# Designing a minibinder against an actinomycete short subunit dehydrogenase

Target, a short subunit dehydrogenase from Actinomycetes (possibly one domain of it): MPRRILVVGATRVLRPAVLRLADDGWRVVAVARTGDELERLADERRGSIAPLAADRTRTKELRARLTSAGTLDAALVYAPGAPAALLAVLRRAVSGPVVQLLTSAAAAPDGLMPAAPAQPWHQVVLGWRDGRWHTPEEVSAAALTALAEERDVVLGAVRPWAERPQ

Starting 64-residue minibinder: MKFRVRFPPDMSPESARVLLLLRAQRFFAENRSIEAAIEVLRYMRENGFSADDVRRVLRIFERQ

The target site comprised Ala107, a loop from Pro109 to Ala116, Gln119, the strand residues Trp121, Gln123 and Val125, and the stretch from Glu149 to Arg159. The binder met it mainly with helix 1, while helix 3 and the tail after it lay along the loop. All structures and effects described here came from computation, with no experimental measurement.

Each variant was compared with the working design, the best one up to that point. Replacements always refer to the binder.

## Helix 1 and the target strands

The first variant was S15Q. Ser15, in helix 1, rested against target Val154 and hydrogen-bonded to the backbone of Gly156. The replacement was predicted to improve binding and entered the working design. Gln15 kept the same partners, so the contacts alone did not explain the gain, though a longer polar side chain may reach that backbone more comfortably.

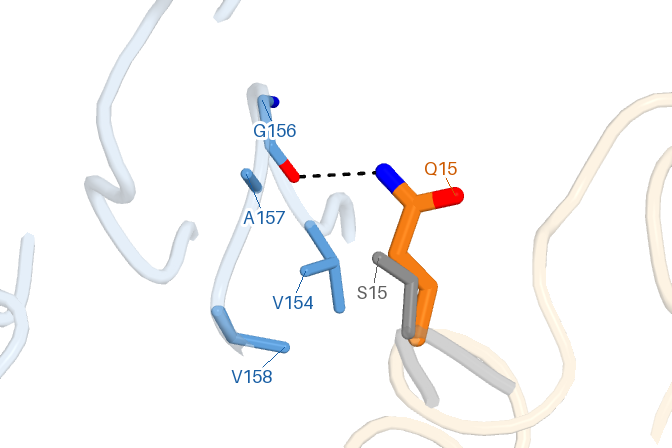
S15Q beside target Val154 and Gly156, with the old side chain in gray, the new one in orange and target residues in blue. Here and below, any dashes link polar atoms that lie close in one sampled model; the text counts only contacts that most of the models share.

Next came E14G with L22I. Glu14 had leaned on target Arg159, and Leu22 on Met113, Gln123 and Val125. The predicted effect was strongly positive, and both were kept. Gly14 only grazed the target, Ile22 contacted Met113 and Asp152, and binder Val18 gained target Val125 while Leu19 drew back from Asp152. The helix may have settled better with a branched hydrophobic residue at 22, but neither replacement was isolated.

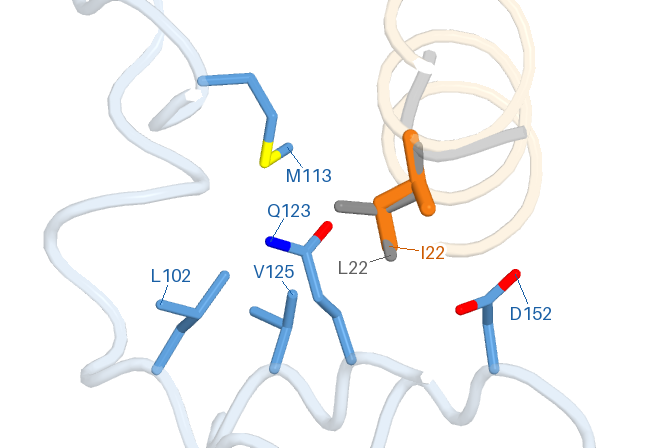
L22I among target Met113, Gln123, Val125 and Asp152.

L19Q was paired with R59A. Leu19 lay at the fringe of target Asp152 and Val154, and Arg59, in helix 3, hydrogen-bonded to the backbone of Asp110. The pair was predicted to be very damaging and was dropped. The binder could no longer be placed reliably, perhaps because it lost a hydrophobic side chain, a backbone anchor or both.

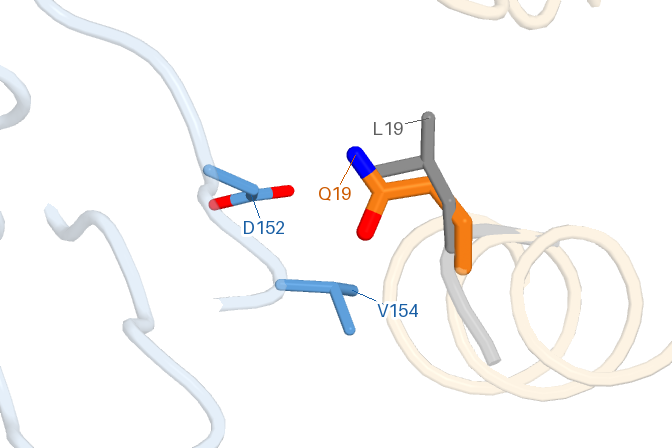
L19Q near target Asp152 and Val154.

## Helix 3 and the far end of helix 1

Another variant combined A29D and R56E. Ala29 had no stable contact. Arg56 touched target Pro109 and hydrogen-bonded to the backbone of Ala108, Pro109 and Gly111, but sat near the like charge of Arg159. The combination was predicted to be advantageous and was carried forward. Glu56 stayed against Pro109 and formed a salt bridge with Arg159, while Asp29 just brushed Ala115 and Ala116. Turning repulsion into attraction was the likeliest reason, although Asp29 may have contributed.

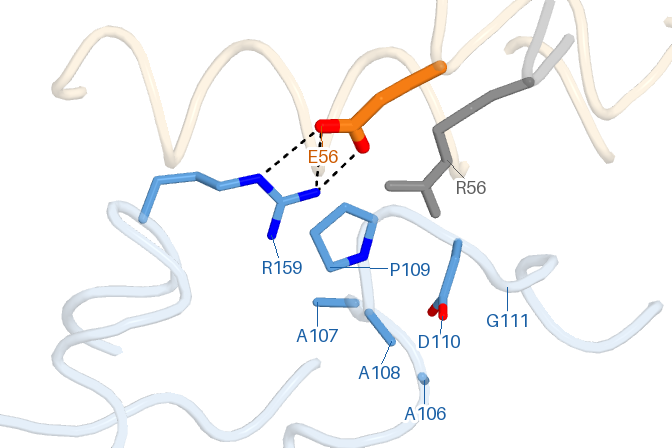
R56E beside target Pro109 and Arg159.

R26L and R59K followed. Arg26 lay against target Gln119, hydrogen-bonded to the backbone of Trp121 and formed a salt bridge with Asp152. Arg59 now touched Asp110 and bonded to the backbone of Pro109. This variant was predicted to impair binding severely and was discarded. No dependable complex emerged. Lysine preserves the charge at 59, whereas leucine can make none of Arg26's polar interactions, so R26L was the likelier cause.

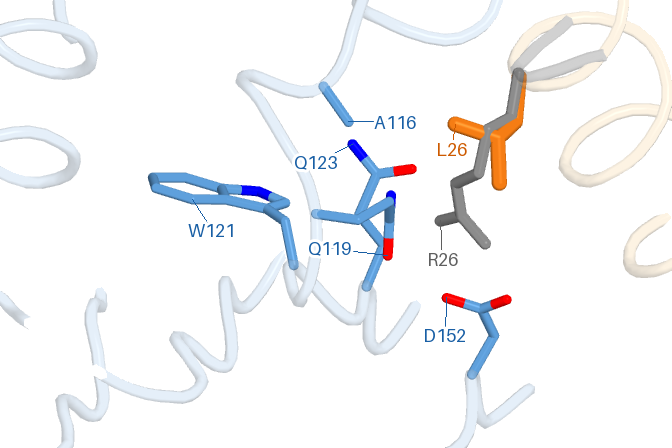
R26L overlaid on the working design's pose, near target Gln119, Trp121 and Asp152.

G14P, R17K, Q25L and R26V were then made together. Gly14 skimmed target Val158 and Arg159, Arg17 sat near Arg159, Gln25 touched Met113, and Arg26 held Gln119, Trp121 and Asp152. The predicted effect was strongly negative, and none was kept. The binding mode became uncertain. Losing Arg26 could account for that, but proline can also disturb a helix.

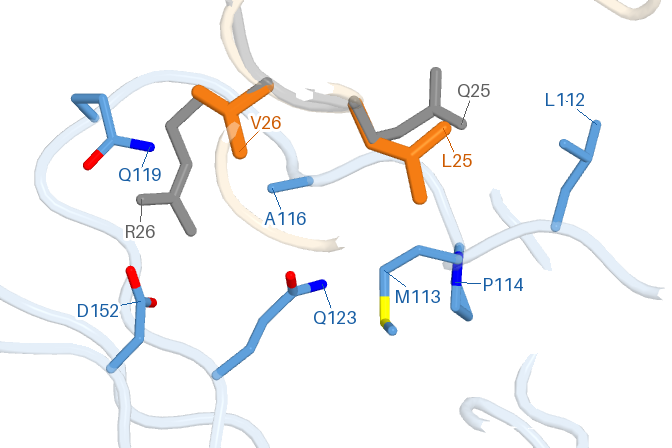
R26V and Q25L overlaid on the working design's pose, near target Met113, Gln119 and Asp152.

## The target loop around Pro109 and Met113

Q25R was tried alone, replacing the glutamine that touched target Met113. It was predicted to be harmless but no improvement, so the working design kept Gln25. Arg25 hydrogen-bonded to the Met113 backbone and stretched along Met113, Pro114 and Ala115. The extra contact brought no clear benefit, possibly because holding a long, flexible side chain in place has its own cost.

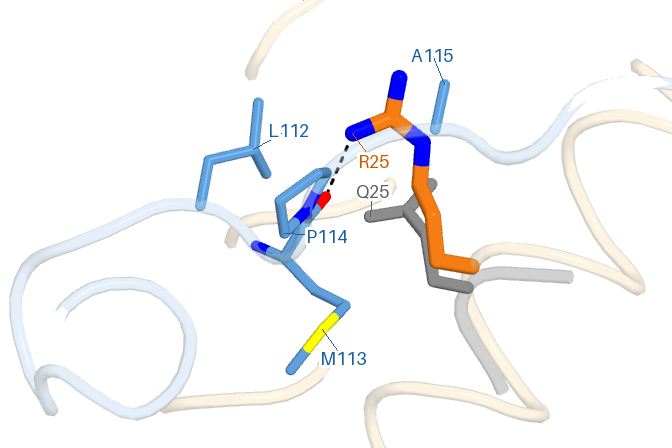
Q25R along target Met113, Pro114 and Ala115.

E30T came with E56W. Glu30 hardly reached target Gln119, while Glu56 touched Pro109 and paired with Arg159. The variant was predicted to be very harmful and was set aside. Thr30 made no lasting contact, and Trp56 covered Ala107, Pro109 and Arg159 without a salt bridge. Binder Gln25 and Arg63 gained backbone hydrogen bonds, and Ile22 lost target Val125. Aromatic bulk was probably a poor exchange for the charge pair.

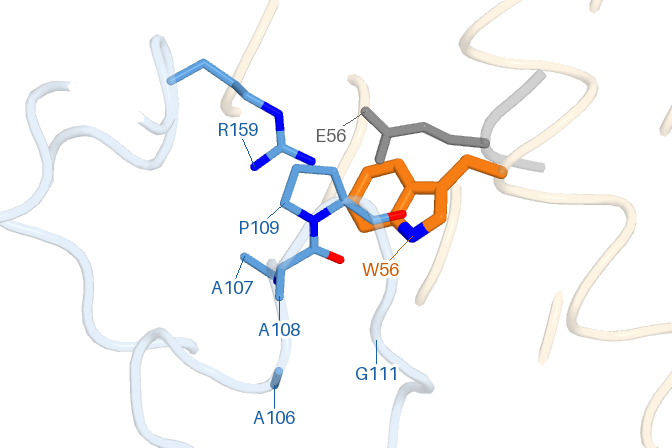
E56W beside target Ala107, Pro109 and Arg159.

## Around target Asp152 and Val154

P8Q changed a proline in the loop before helix 1 that only skirted target Arg151. It was predicted to impair binding and was not adopted. Gln8 touched Val153 and hydrogen-bonded to the Val154 backbone, and binder Arg6 reached the backbone of Glu149 and Glu150, though close to the positive Arg151. Meanwhile binder Gln15 lost a hydrogen bond to target Val154, Val18 lost contact with that same residue, and Ile22 left Asp152. The loop seemed to gain its hold at the helix's expense.

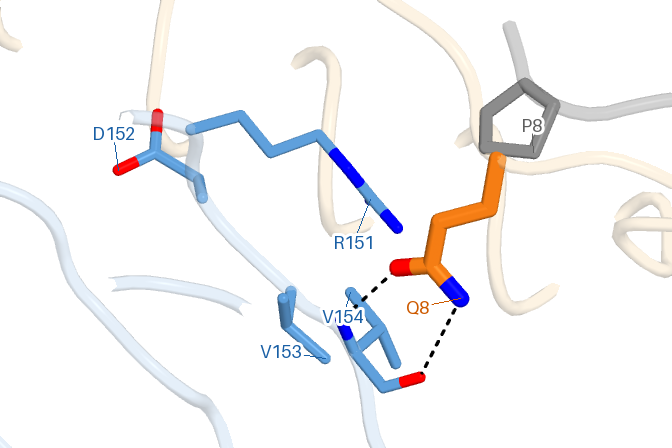
P8Q beside target Arg151, Val153 and Val154.

L19F was combined with E56M. Leu19 was still at the edge of target Asp152 and Val154, and Glu56 was paired with Arg159. The predicted effect was markedly negative, leaving the working design unchanged. Phe19 made fuller contact with Asp152 and Val154, but Met56 retained only Pro109. As with tryptophan, the missing salt bridge was a plausible cause, though Phe19 could have shared the blame.

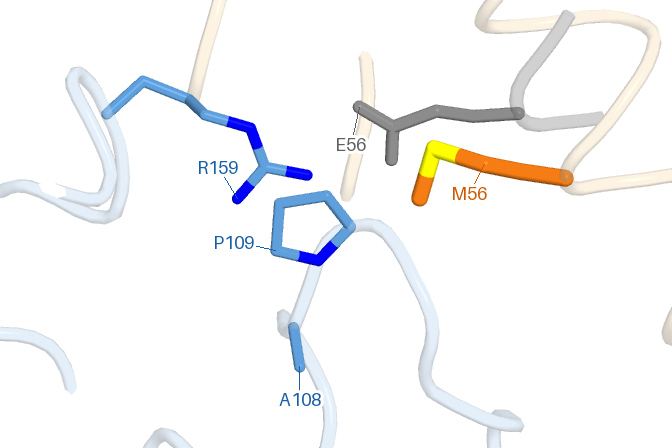
E56M near target Pro109 and Arg159.

I22N and R26L altered neighboring turns of helix 1. Ile22 sat against target Met113, Val125 and Asp152, and Arg26 linked Gln119, Trp121 and Asp152. The pair was predicted to be highly damaging and was rejected. The modelled binder had no settled position. Asparagine probably suits the hydrophobic patch poorly, but losing Arg26 might have been enough.

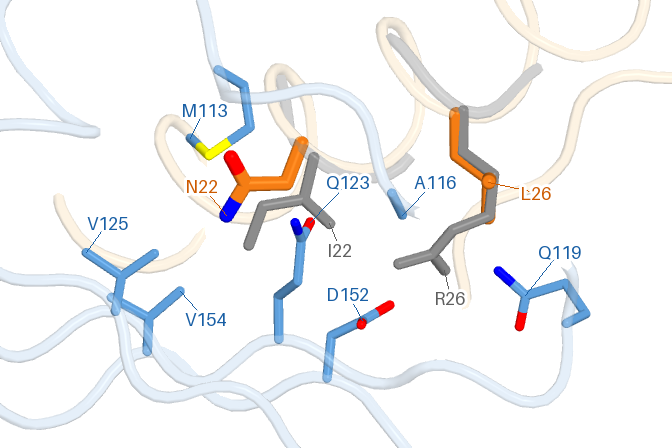
I22N and R26L overlaid on the working design's pose, near target Met113, Gln119, Val125 and Asp152.

G14Y and R26H replaced the glycine bordering target Val158 and Arg159 and the arginine paired with Asp152. Binding was predicted to be greatly impaired, and neither was retained. No trustworthy arrangement was found. Histidine is shorter than arginine and mostly uncharged, so it probably could not sustain the salt bridge, and tyrosine may have crowded position 14.

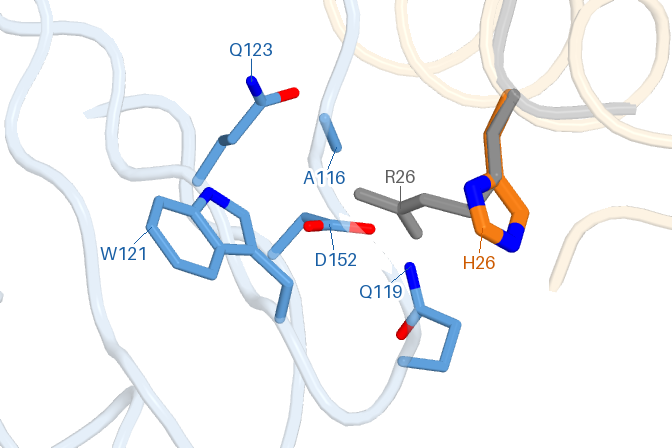
R26H overlaid on the working design's pose, near target Gln119, Trp121 and Asp152.

## The rim and center of the interface

One variant joined P8Q, R23A, Q25R and Q64L. Pro8 lay just by target Arg151, Arg23 formed a salt bridge with Asp152, Gln25 touched Met113, and Gln64 had no regular partner. The set was predicted to be helpful and became the working design. Gln8 hydrogen-bonded to the Val154 backbone, and Arg25 bonded to the Met113 backbone and lay along Met113 to Ala115. Ala23 and Leu64 made no consistent contact. Binder Arg6 engaged target Glu150 and Arg151, and Leu19 closed in on Asp152.

Alone, P8Q had been predicted to be harmful and Q25R neutral, so context mattered. Removing Arg23 may have let loop and helix fit at once, but no variant tested that separately.

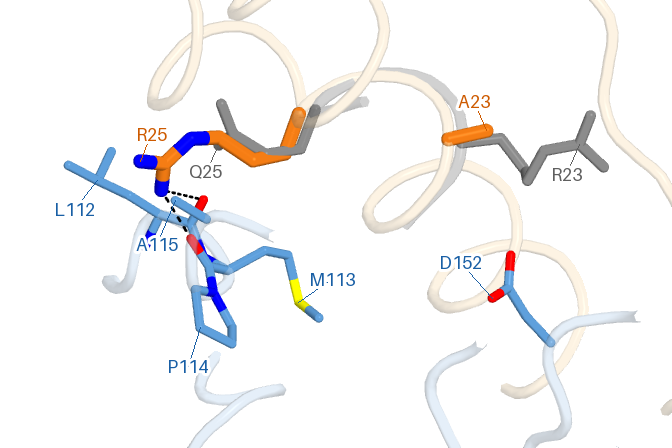
Q25R and R23A near target Met113, Pro114, Ala115 and Asp152.

L21F and I60L changed hydrophobic residues resting on target Met113 and Leu112, respectively. The predicted effect was negative, and the earlier residues stayed. Both new side chains kept those partners, but binder Arg59 lost its hold on target Asp110, whose backbone bonded to Arg63 instead. The altered shapes may have shifted helix 3 along the loop.

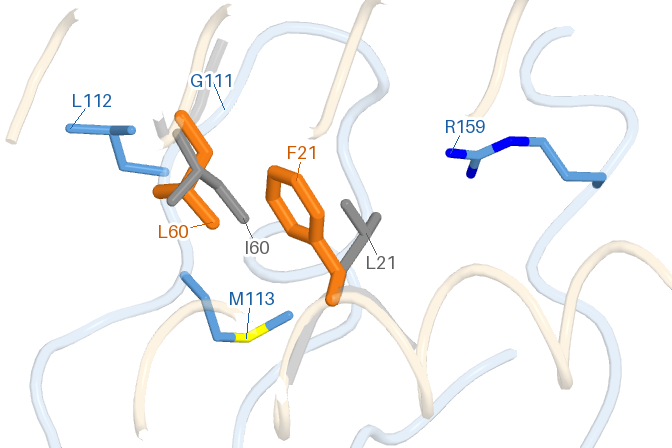
L21F and I60L beside target Leu112 and Met113.

R26Q changed only the arginine that contacted target Gln119, Trp121 and Asp152. It was predicted to be severely damaging and was not kept. The complex could not be modelled with any certainty. Even a polar substitute fell short, suggesting that arginine's charge and reach were needed and that its loss could explain the other variants at 26.

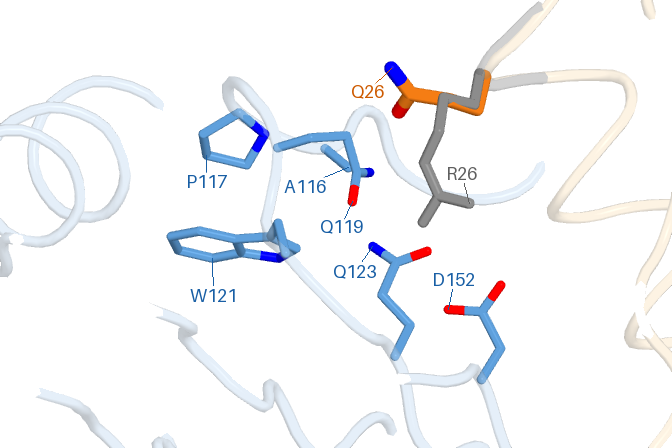
R26Q overlaid on the working design's pose, near target Gln119, Trp121 and Asp152.

Q15I, R17M, V18Q and R25S arrived together. Gln15 bonded to the backbone of target Val154 and Gly156, and Arg17 was near Arg159. Val18 nestled among Ala107, Val125, Val154 and Val158, and Arg25 followed Met113 to Ala115. The variant was predicted to be very harmful and was dropped. Its placement was unresolved. Putting a hydrophobic residue against backbone polar groups and a polar one in a hydrophobic pocket probably mismatched both surfaces.

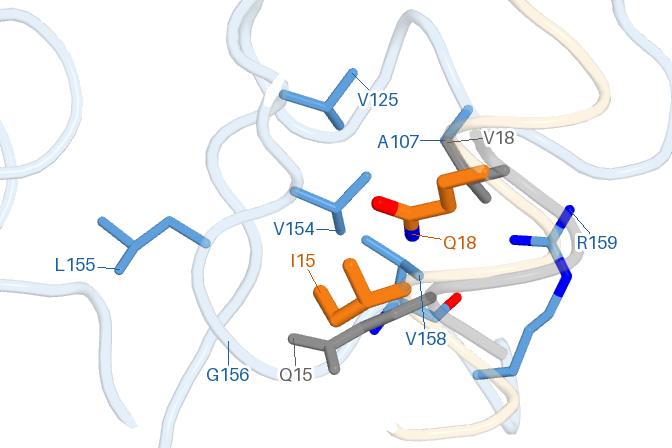
Q15I and V18Q overlaid on the working design's pose, near target Ala107, Val125, Val154, Gly156 and Val158.

R6M, G14I, L19A and R26Q formed another set. Arg6 bonded to the backbone of target Glu149 and Glu150 and touched Arg151, and Gly14 bordered Val158 and Arg159. Leu19 covered Asp152 to Val154, and Arg26 held its usual partners. The predicted effect was strongly negative, and the working design stood. No reliable binding mode appeared. Since R26Q alone had done the same, little could be inferred about the other replacements.

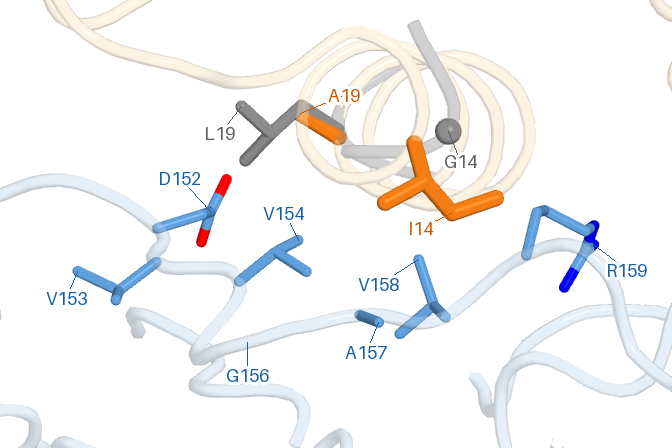
G14I and L19A overlaid on the working design's pose, near target Asp152, Val154, Val158 and Arg159.

## The complete interface

The best design carried P8Q, E14G, S15Q, L22I, R23A, Q25R, A29D, R56E and Q64L. It had a confidently modelled interface and was predicted to bind far better than the start.

Final sequence: MKFRVRFQPDMSPGQARVLLLIAARRFFDENRSIEAAIEVLRYMRENGFSADDVREVLRIFERL

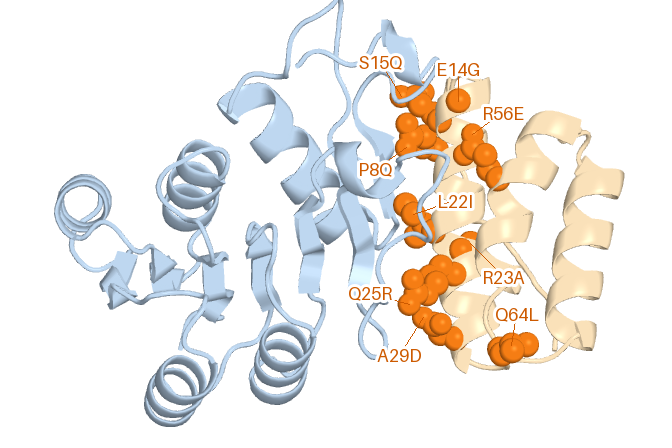
The final complex, with the target in pale blue, the binder in pale orange and side chains that differ from the start as orange spheres.

The predictions most clearly favored arginine at binder position 26, reaching target Asp152 and the Trp121 backbone. They also favored glutamine at 15 against the backbone of Val154 and Gly156. With less direct evidence, they supported glutamate at 56 opposite Arg159, glycine at 14, and aliphatic residues at 18, 19, 21, 22 and 60 over the target's hydrophobic patches.

At the rim, binder Arg6, Gln8, Arg25 and Arg59 bonded to target backbone, although Gln8 and Arg25 were favored only in the set that included Ala23 and Leu64. The predictions argued against replacing Arg26, giving up the negative charge at 56, putting polar residues in the hydrophobic center, or adding rim contacts that loosen helix 1.